Engineer: The target is the PucR C-terminal helix-turn-helix domain-containing protein from Selenomonas ruminantium.

Target sequence: MSLGRFHHPENGITCYEDLGVLKLLSHIRIEELDDFVQETLGPLVAYDDANKTDYLRTLEIYFQENESLPKAAERMFIHANTLRNRLKKIQDVLGVDLNRADRRVRFYVACQALRIIQHP

Starting nanobody, numbered sequentially: QVQLQESGGGLVQPGGSLRLSCAASGSTSSINYMGWYRQVPGKERELVATIYSDTLKNFADSARGRFTISRGNAKNTVYLQMNNLKPEDTAVYYCWSLYRGRPLRSTWGQGTQVTVSS

Modelled complex:
């Protein structure tokens, strides 16, 4: 979690887990959640479909593991360098710098919205 | 289902212009997000431009300033105007749309060839 060490107290990860985000999203109409997810993650869906990759799933796992490269790579059974390369490609496809917190939040929320849509 | 059909490709000299069109048919009431991707043989398909609804536009760096994207009024059509074309713009251009569903799905056209050469 080199860049994700923005707070890096022992409990820095807890600052990123806003338990209220899922609750707020659950009050939003599913059509609006779909629209947000399409706008935000659509390019990555297109890339995965065109190139037979699973980079959307990679991004989801990365956020689920609190942006810890070692933990996410371990969970996916891949080397950390492989994950780093995937995340770089994800950033290129989405046109985003995930090292900027103000940009990461949008994509984190989109991944949470996707979970709600898929597991209502 | 949604079907996408591209048109407007062709051969053009460097510095020239082309306008690509993509018409969607089928269950089109669920389409809010459309765009254009391109692919050179042996390389990955890459984003050129997208449009969400009628106004939110996104462009690859290579297209910004030279290409524009728009949707037809009340039509399920998207246009890509390509100006100041360069040889490196040579590719098969694919129309793309994101169809609302579970799971979220992409739909692709068959592609239209754009060739920029002197």
């Amino acid at each position: 979690m080199s860049l994700g060490r923005f707070h890096h107290p022992e409990n820095g990860i807890t600052c990123y887990e806003d338990l209220g985000v899922l609750k707020l999203l659950s009050h939003i109409r599913i059509e609006e959640l779909d629209d947000f997810v399409q706008e935000t993650l659509g390019p990555l869906v297109a890339y995965d479909d065109a190139n037979k990759t699973d980079y959307l799933r990679t991004l989801e796992i990365y956020f689920q593991e609190n942006e810890s490269l070692p933990k996410a790579a371990e969970r996916m059974f891949i080397h950390a360098n492989t994950l780093r390369n995937r995340l770089k490609k994800i950033q290129d496809v989405l046109g985003v710098d995930l090292n900027r917190a103000d940009r990461r939040v949008r994509f984190y929320v989109a991944c949470q919205a996707l979970r709600i849509i898929q597991h209502p | 289902q949604v079907q996408l059909q591209e048109s407007g490709g062709g051969l053009v000299q460097p510095g020239g212009s082309l306008r690509l069109s993509c018409a969607a048919s089928g269950s089109t009431s669920s389409i809010n997000y459309m765009g254009w991707y391109r692919q050179v043989p042996g390389k990955e398909r890459e984003l050129v431009a997208t449009i969400y609804s009628d106004t939110l536009k996104n462009f690859a760096d290579s297209a910004r300033g030279r290409f524009t994207i728009s949707r037809g009024n009340a039509k399920n059509t998207v246009y890509l105007q390509m100006n100041n074309l360069k040889p490196e713009d040579t590719a098969v251009y694919y129309c793309w749309s994101l169809y609302r569903g579970r799971p979220l799905r992409s739909t692709w056209g068959q592609g239209t060839q754009v060739t920029v050469s002197s």

Analyst: All structures and outcomes here are computed, not measured.

Engineer: The first step is L56R in CDR2, where the leucine grazes target E39. What happens?

Analyst: It is expected to enhance affinity and becomes the baseline. Arginine lies against E39 and forms a salt bridge, which probably explains the gain.

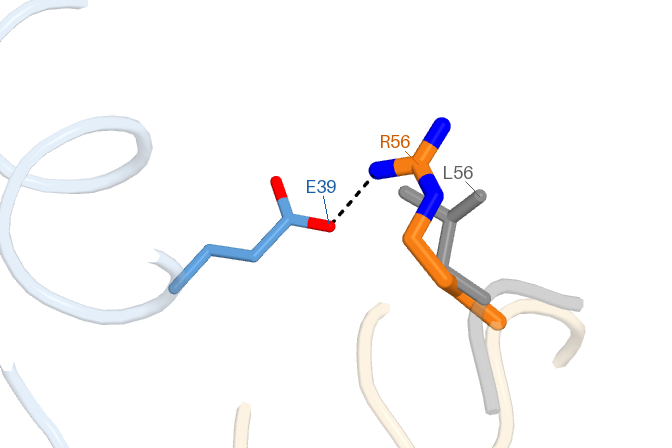
L56R beside target E39, with the old side chain gray, the new orange and the target blue. The close-ups each come from a single predicted structure, whose polar contacts are dashed; the text goes by what most predictions agree on, which may be fewer bonds.

Engineer: Y52K+L98G+L104N? Y52 hydrogen-bonds to target D35 and touches E39. In CDR3, L98 covers target Q38, G42 and V45, and L104 meets V45.

Analyst: This is predicted to bind far worse, with no reliable placement of the binder. Stripping nonpolar cover from target V45 may contribute.

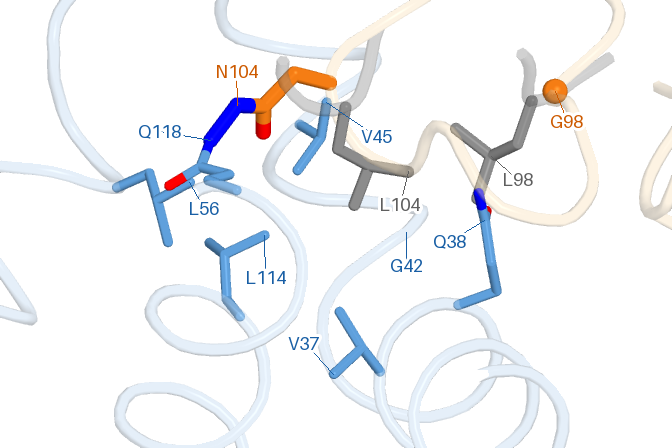
L104N and L98G near target Q38, G42 and V45.

Engineer: What about Y33R+Y52R+R102G? Y33 in CDR1 rests on target Q38 and E39, Y52 on D35 and E39, and R102 bonds to target I117's backbone.

Analyst: Expect a much weaker binder. Its docking is too uncertain to interpret, but adding positive charge near acidic residues is evidently not enough.

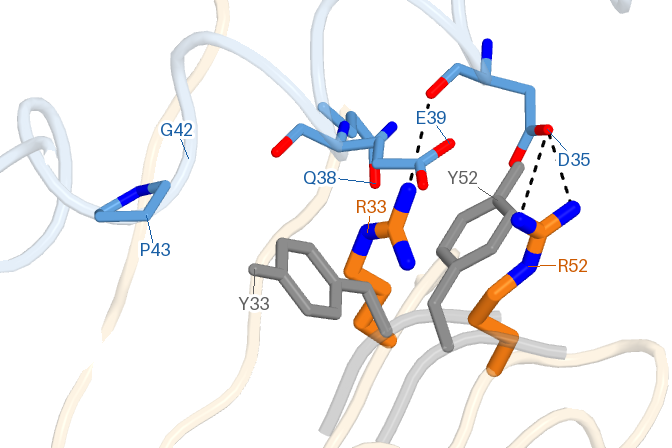
Y33R and Y52R near target D35, Q38 and E39.

Engineer: Y33L+L98V+S106V? Y33 and L98 both touch target Q38, and S106 hydrogen-bonds to target D49 and A46's backbone.

Analyst: It is superior by the score, so all three carry forward. L33 meets target P43, V98 retains Q38 and G42, and V106 covers V45, A46 and D49. Compact hydrophobic groups plausibly suit this largely nonpolar helix face.

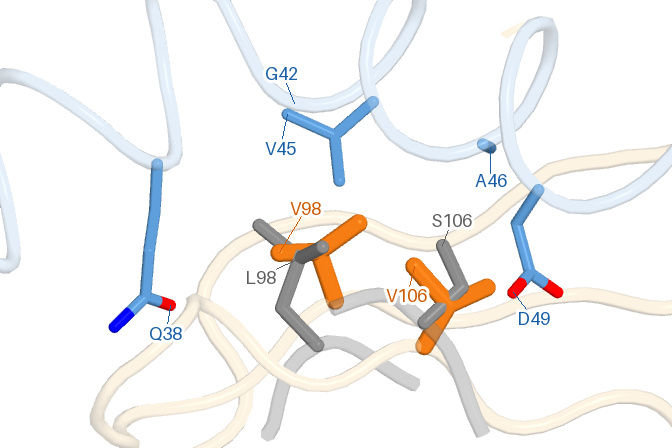
S106V and L98V against target Q38, G42, V45, A46 and D49.

Engineer: Next is Y52S+G101P+L104I. Y52 leans on target E39, G101 skims D34, and L104 contacts Q38 and V45.

Analyst: These are expected to reduce affinity. S52 keeps target E39, P101 has no lasting contact, and I104 trades V45 for V37. Binder N32 also loses its bond to Q38. Proline may constrain the loop unfavorably.

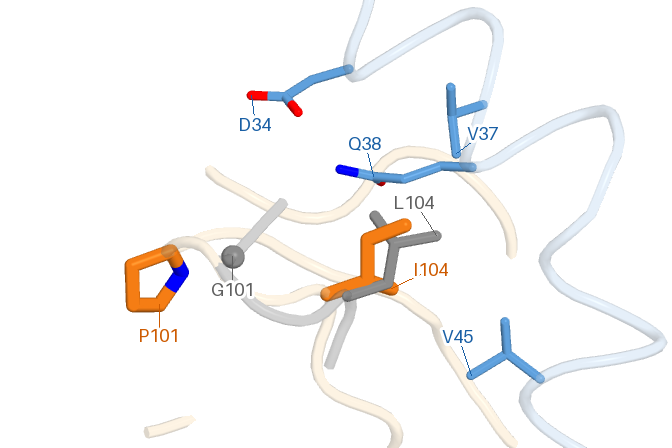
L104I and G101P near target D34, V37, Q38 and V45.

Engineer: L33T+Y99W+R102V? L33 sits on target P43, Y99 brushes Q38, and R102 contacts I30 and I117.

Analyst: Predicted binding is about unchanged, so the baseline stays. W99's backbone bonds to target Q38 and V102 keeps I117, while T33 only skims P43. Gains and losses may cancel.

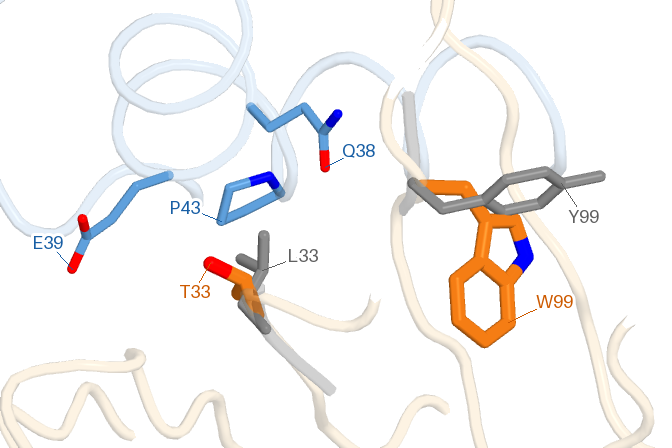
L33T and Y99W near target Q38, E39 and P43.

Engineer: And R102G alone, at that same contact with target I30 and I117?

Analyst: It is level with the baseline by the score and is not kept. Glycine gives up both contacts, suggesting that this arginine is dispensable.

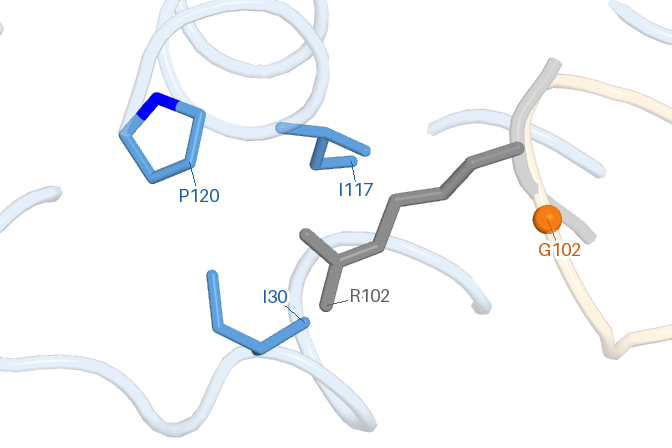
R102G near target I30, I117 and P120.

Engineer: T28I+N32Y+R56G? T28 has no stable contact, N32 hydrogen-bonds to target D35 and Q38, and R56 pairs with E39.

Analyst: That is predicted to bind much worse. I28 remains uninvolved, Y32 bonds to target D35 but not Q38, and G56 abandons E39. Both lost interactions could matter.

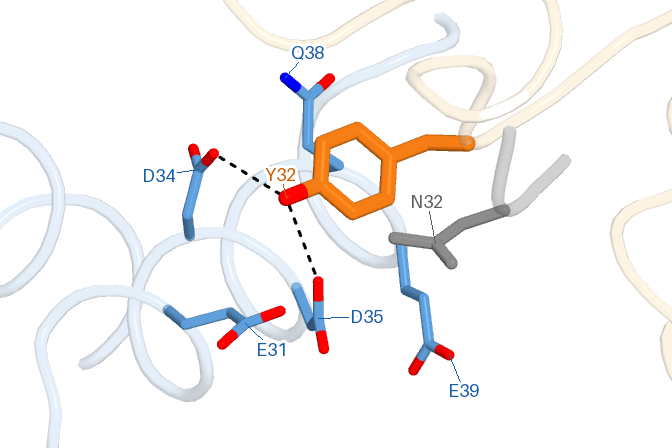
N32Y among target D34, D35 and Q38.

Engineer: How about Y52T+S53R+W96G? Y52 touches target E39, S53 hydrogen-bonds to it, and W96 covers G42, P43 and A46.

Analyst: This is expected to be a stronger binder and becomes the baseline. T52 meets target Q38 and E39, R53 forms a salt bridge with D35, and G96 has no steady partner. Removing bulk may let CDR1 settle, since binder L33 gains a backbone bond to Q38.

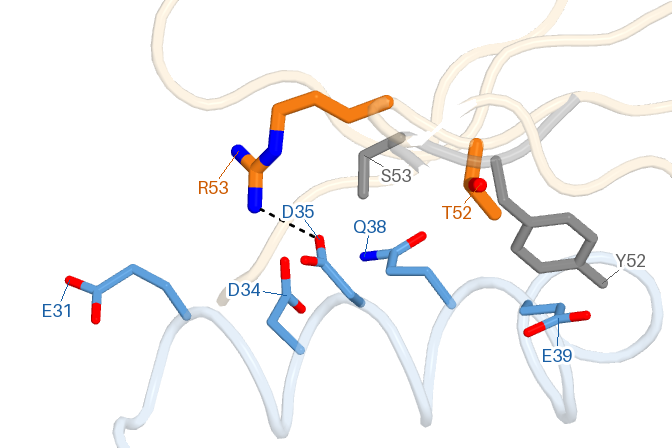
Y52T and S53R near target D35, Q38 and E39, with the old binder overlaid on the new pose.

Engineer: L33I+D54L+P103A? L33 spans target Q38, G42 and P43, D54 sits near the like-charged D35, and P103 grazes Q118.

Analyst: It is inferior by the score. I33 loses target G42, L54 finds no partner, and A103 changes little. Binder N32 loses bonds to D34 and D35's side chain, perhaps outweighing any relief of repulsion.

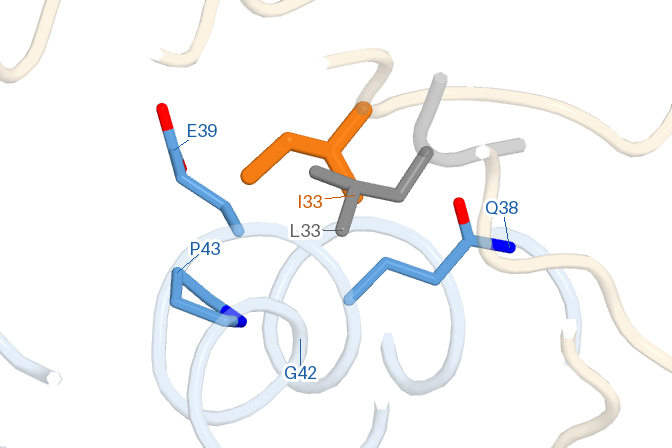
L33I beside target Q38, G42 and P43.

Engineer: R56F+V98Q+Y99R? R56 has its salt bridge to target E39, V98 touches Q38, and Y99 just reaches it.

Analyst: Little change in affinity is expected, and the baseline stands. F56 still covers target E39, Q98 bonds to G42's backbone, and R99's backbone bonds to Q38. These may offset the lost salt bridge.

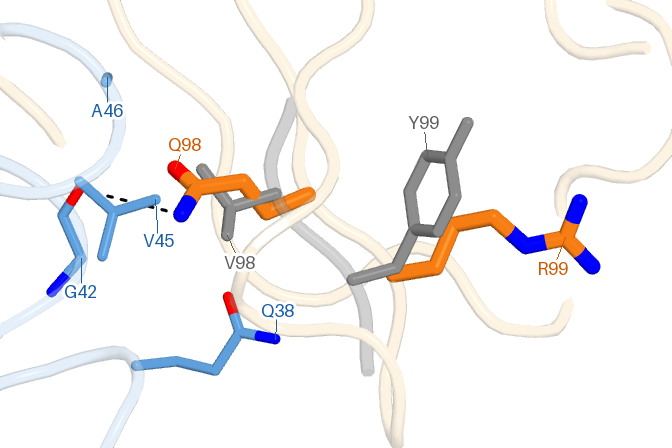
V98Q and Y99R near target Q38 and G42.

Engineer: R53H+D54A+R102A? R53 pairs with target D35, D54 lies near that same acid, and R102 bonds to target Q118's backbone.

Analyst: The design is predicted to bind better and takes over as the baseline. H53 hardly reaches target D35, but T52 and A54's backbone now hydrogen-bond to it. A102 still touches Q118. Removing the negative charge plausibly helps CDR2 approach, though no swap is tested alone.

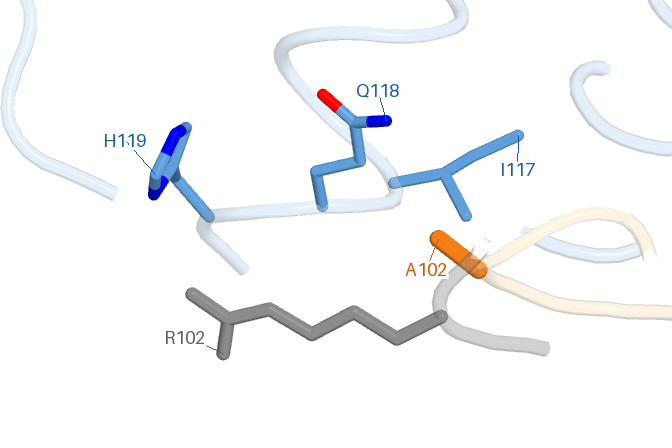
R102A beside target I117, Q118 and H119.

Engineer: N32K+A54G+V98L? N32 bonds to target D34 and D35, A54's backbone bonds to D35, and V98 rests on Q38.

Analyst: A large reduction in affinity is expected. K32 forms a salt bridge with target D35 but loses D34, G54 disengages, and L98 moves to G42 and V45. The new charge pair apparently cannot compensate for the lost hydrogen bonds.

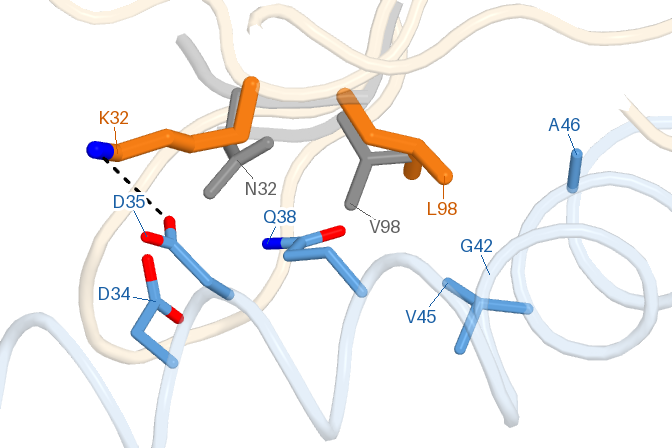
N32K and V98L near target D34, D35, G42 and V45.

Engineer: T50L+A54R+K57N, all in CDR2? T50 contacts target P43, A54 bonds to D35, and K57 brushes E39.

Analyst: By the score, it is far inferior. L50 keeps target P43, R54 trades D35 for E39, and N57 has no steady contact. Framework Y37 loses its bond to P43's backbone, so the larger side chains may displace the binder.

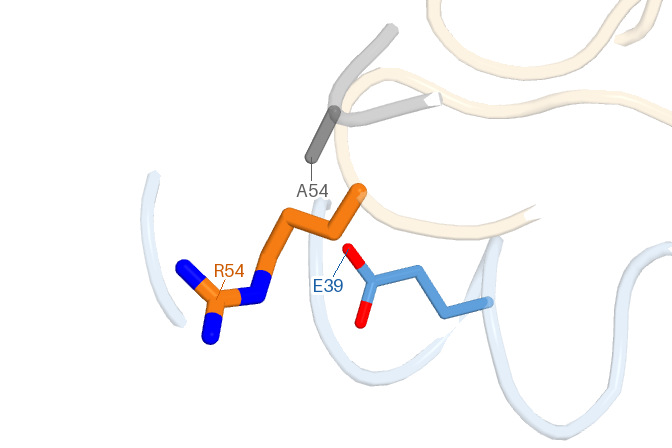
A54R near target E39, with the old binder overlaid on the new pose.

Engineer: N32G+L33Y+V98F? N32 bonds to target D34 and D35, L33 spans Q38, G42 and P43, and V98 meets Q38.

Analyst: This is expected to be a far weaker binder. G32 loses those bonds and Y33 retains only target Q38, although F98 extends to V45 and A46. That extra coverage seemingly cannot make up for CDR1's losses.

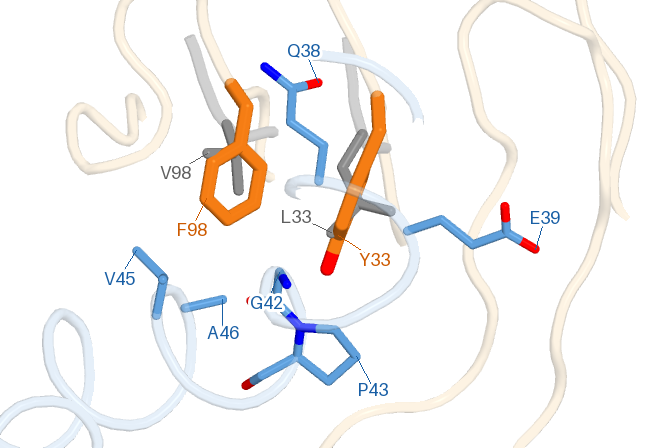
L33Y and V98F along target Q38, G42, P43, V45 and A46.

Engineer: L33T+R56I+R100L? L33 spans that same patch, R56 lies on target E39, and R100 forms a salt bridge with D34.

Analyst: It is predicted to bind worse. I56 keeps target E39, and L100 reaches V37, L114 and I117. However, the salt bridge goes and T33 keeps only Q38, losses that may outweigh the added nonpolar contact.

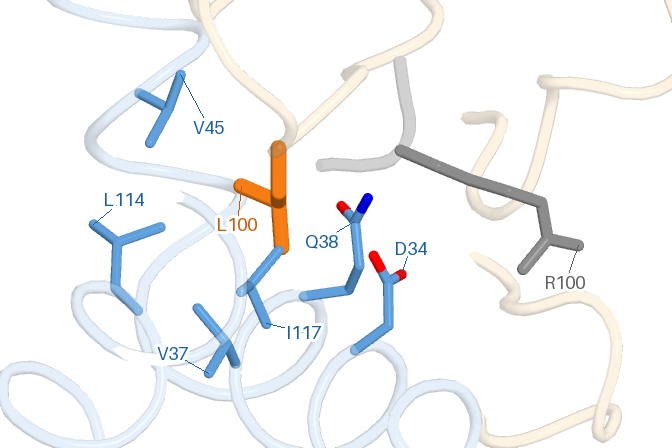
R100L near target D34, V37, L114 and I117, with the old binder overlaid on the new pose.

Engineer: Which design is best overall?

Analyst: The baseline carrying Y33L+Y52T+S53H+D54A+L56R+W96G+L98V+R102A+S106V. It is predicted to bind far better than the start, with a confidently modelled interface.

Final sequence: QVQLQESGGGLVQPGGSLRLSCAASGSTSSINLMGWYRQVPGKERELVATITHATRKNFADSARGRFTISRGNAKNTVYLQMNNLKPEDTAVYYCGSVYRGAPLRVTWGQGTQVTVSS

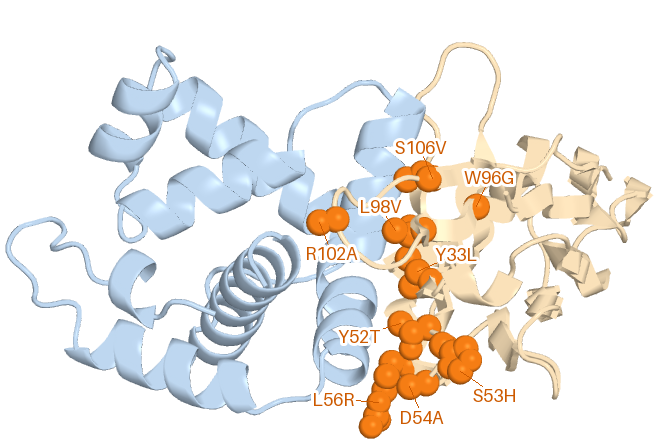
The final complex, with the target pale blue, the binder pale orange and changed side chains as orange spheres.

Engineer: What does this target want from a binder?

Analyst: The predictions favor polar partners for target D34, D35 and Q38: binder N32, T52, R100 and the backbones of L33, A54 and Y99. Target E39 suits a long side chain such as R56.

Along target G42, P43, V45 and A46, they favor moderately sized hydrophobic groups at binder positions 33, 98, 104 and 106, supported by framework Y37 and W108. Framework E44 adds a salt bridge to target K89, while binder position 102 can be small.

They disfavor replacing binder N32 or A54, crowding CDR2, and stripping the cover from target V45. Since most swaps come in groups, these preferences for individual positions remain inferences.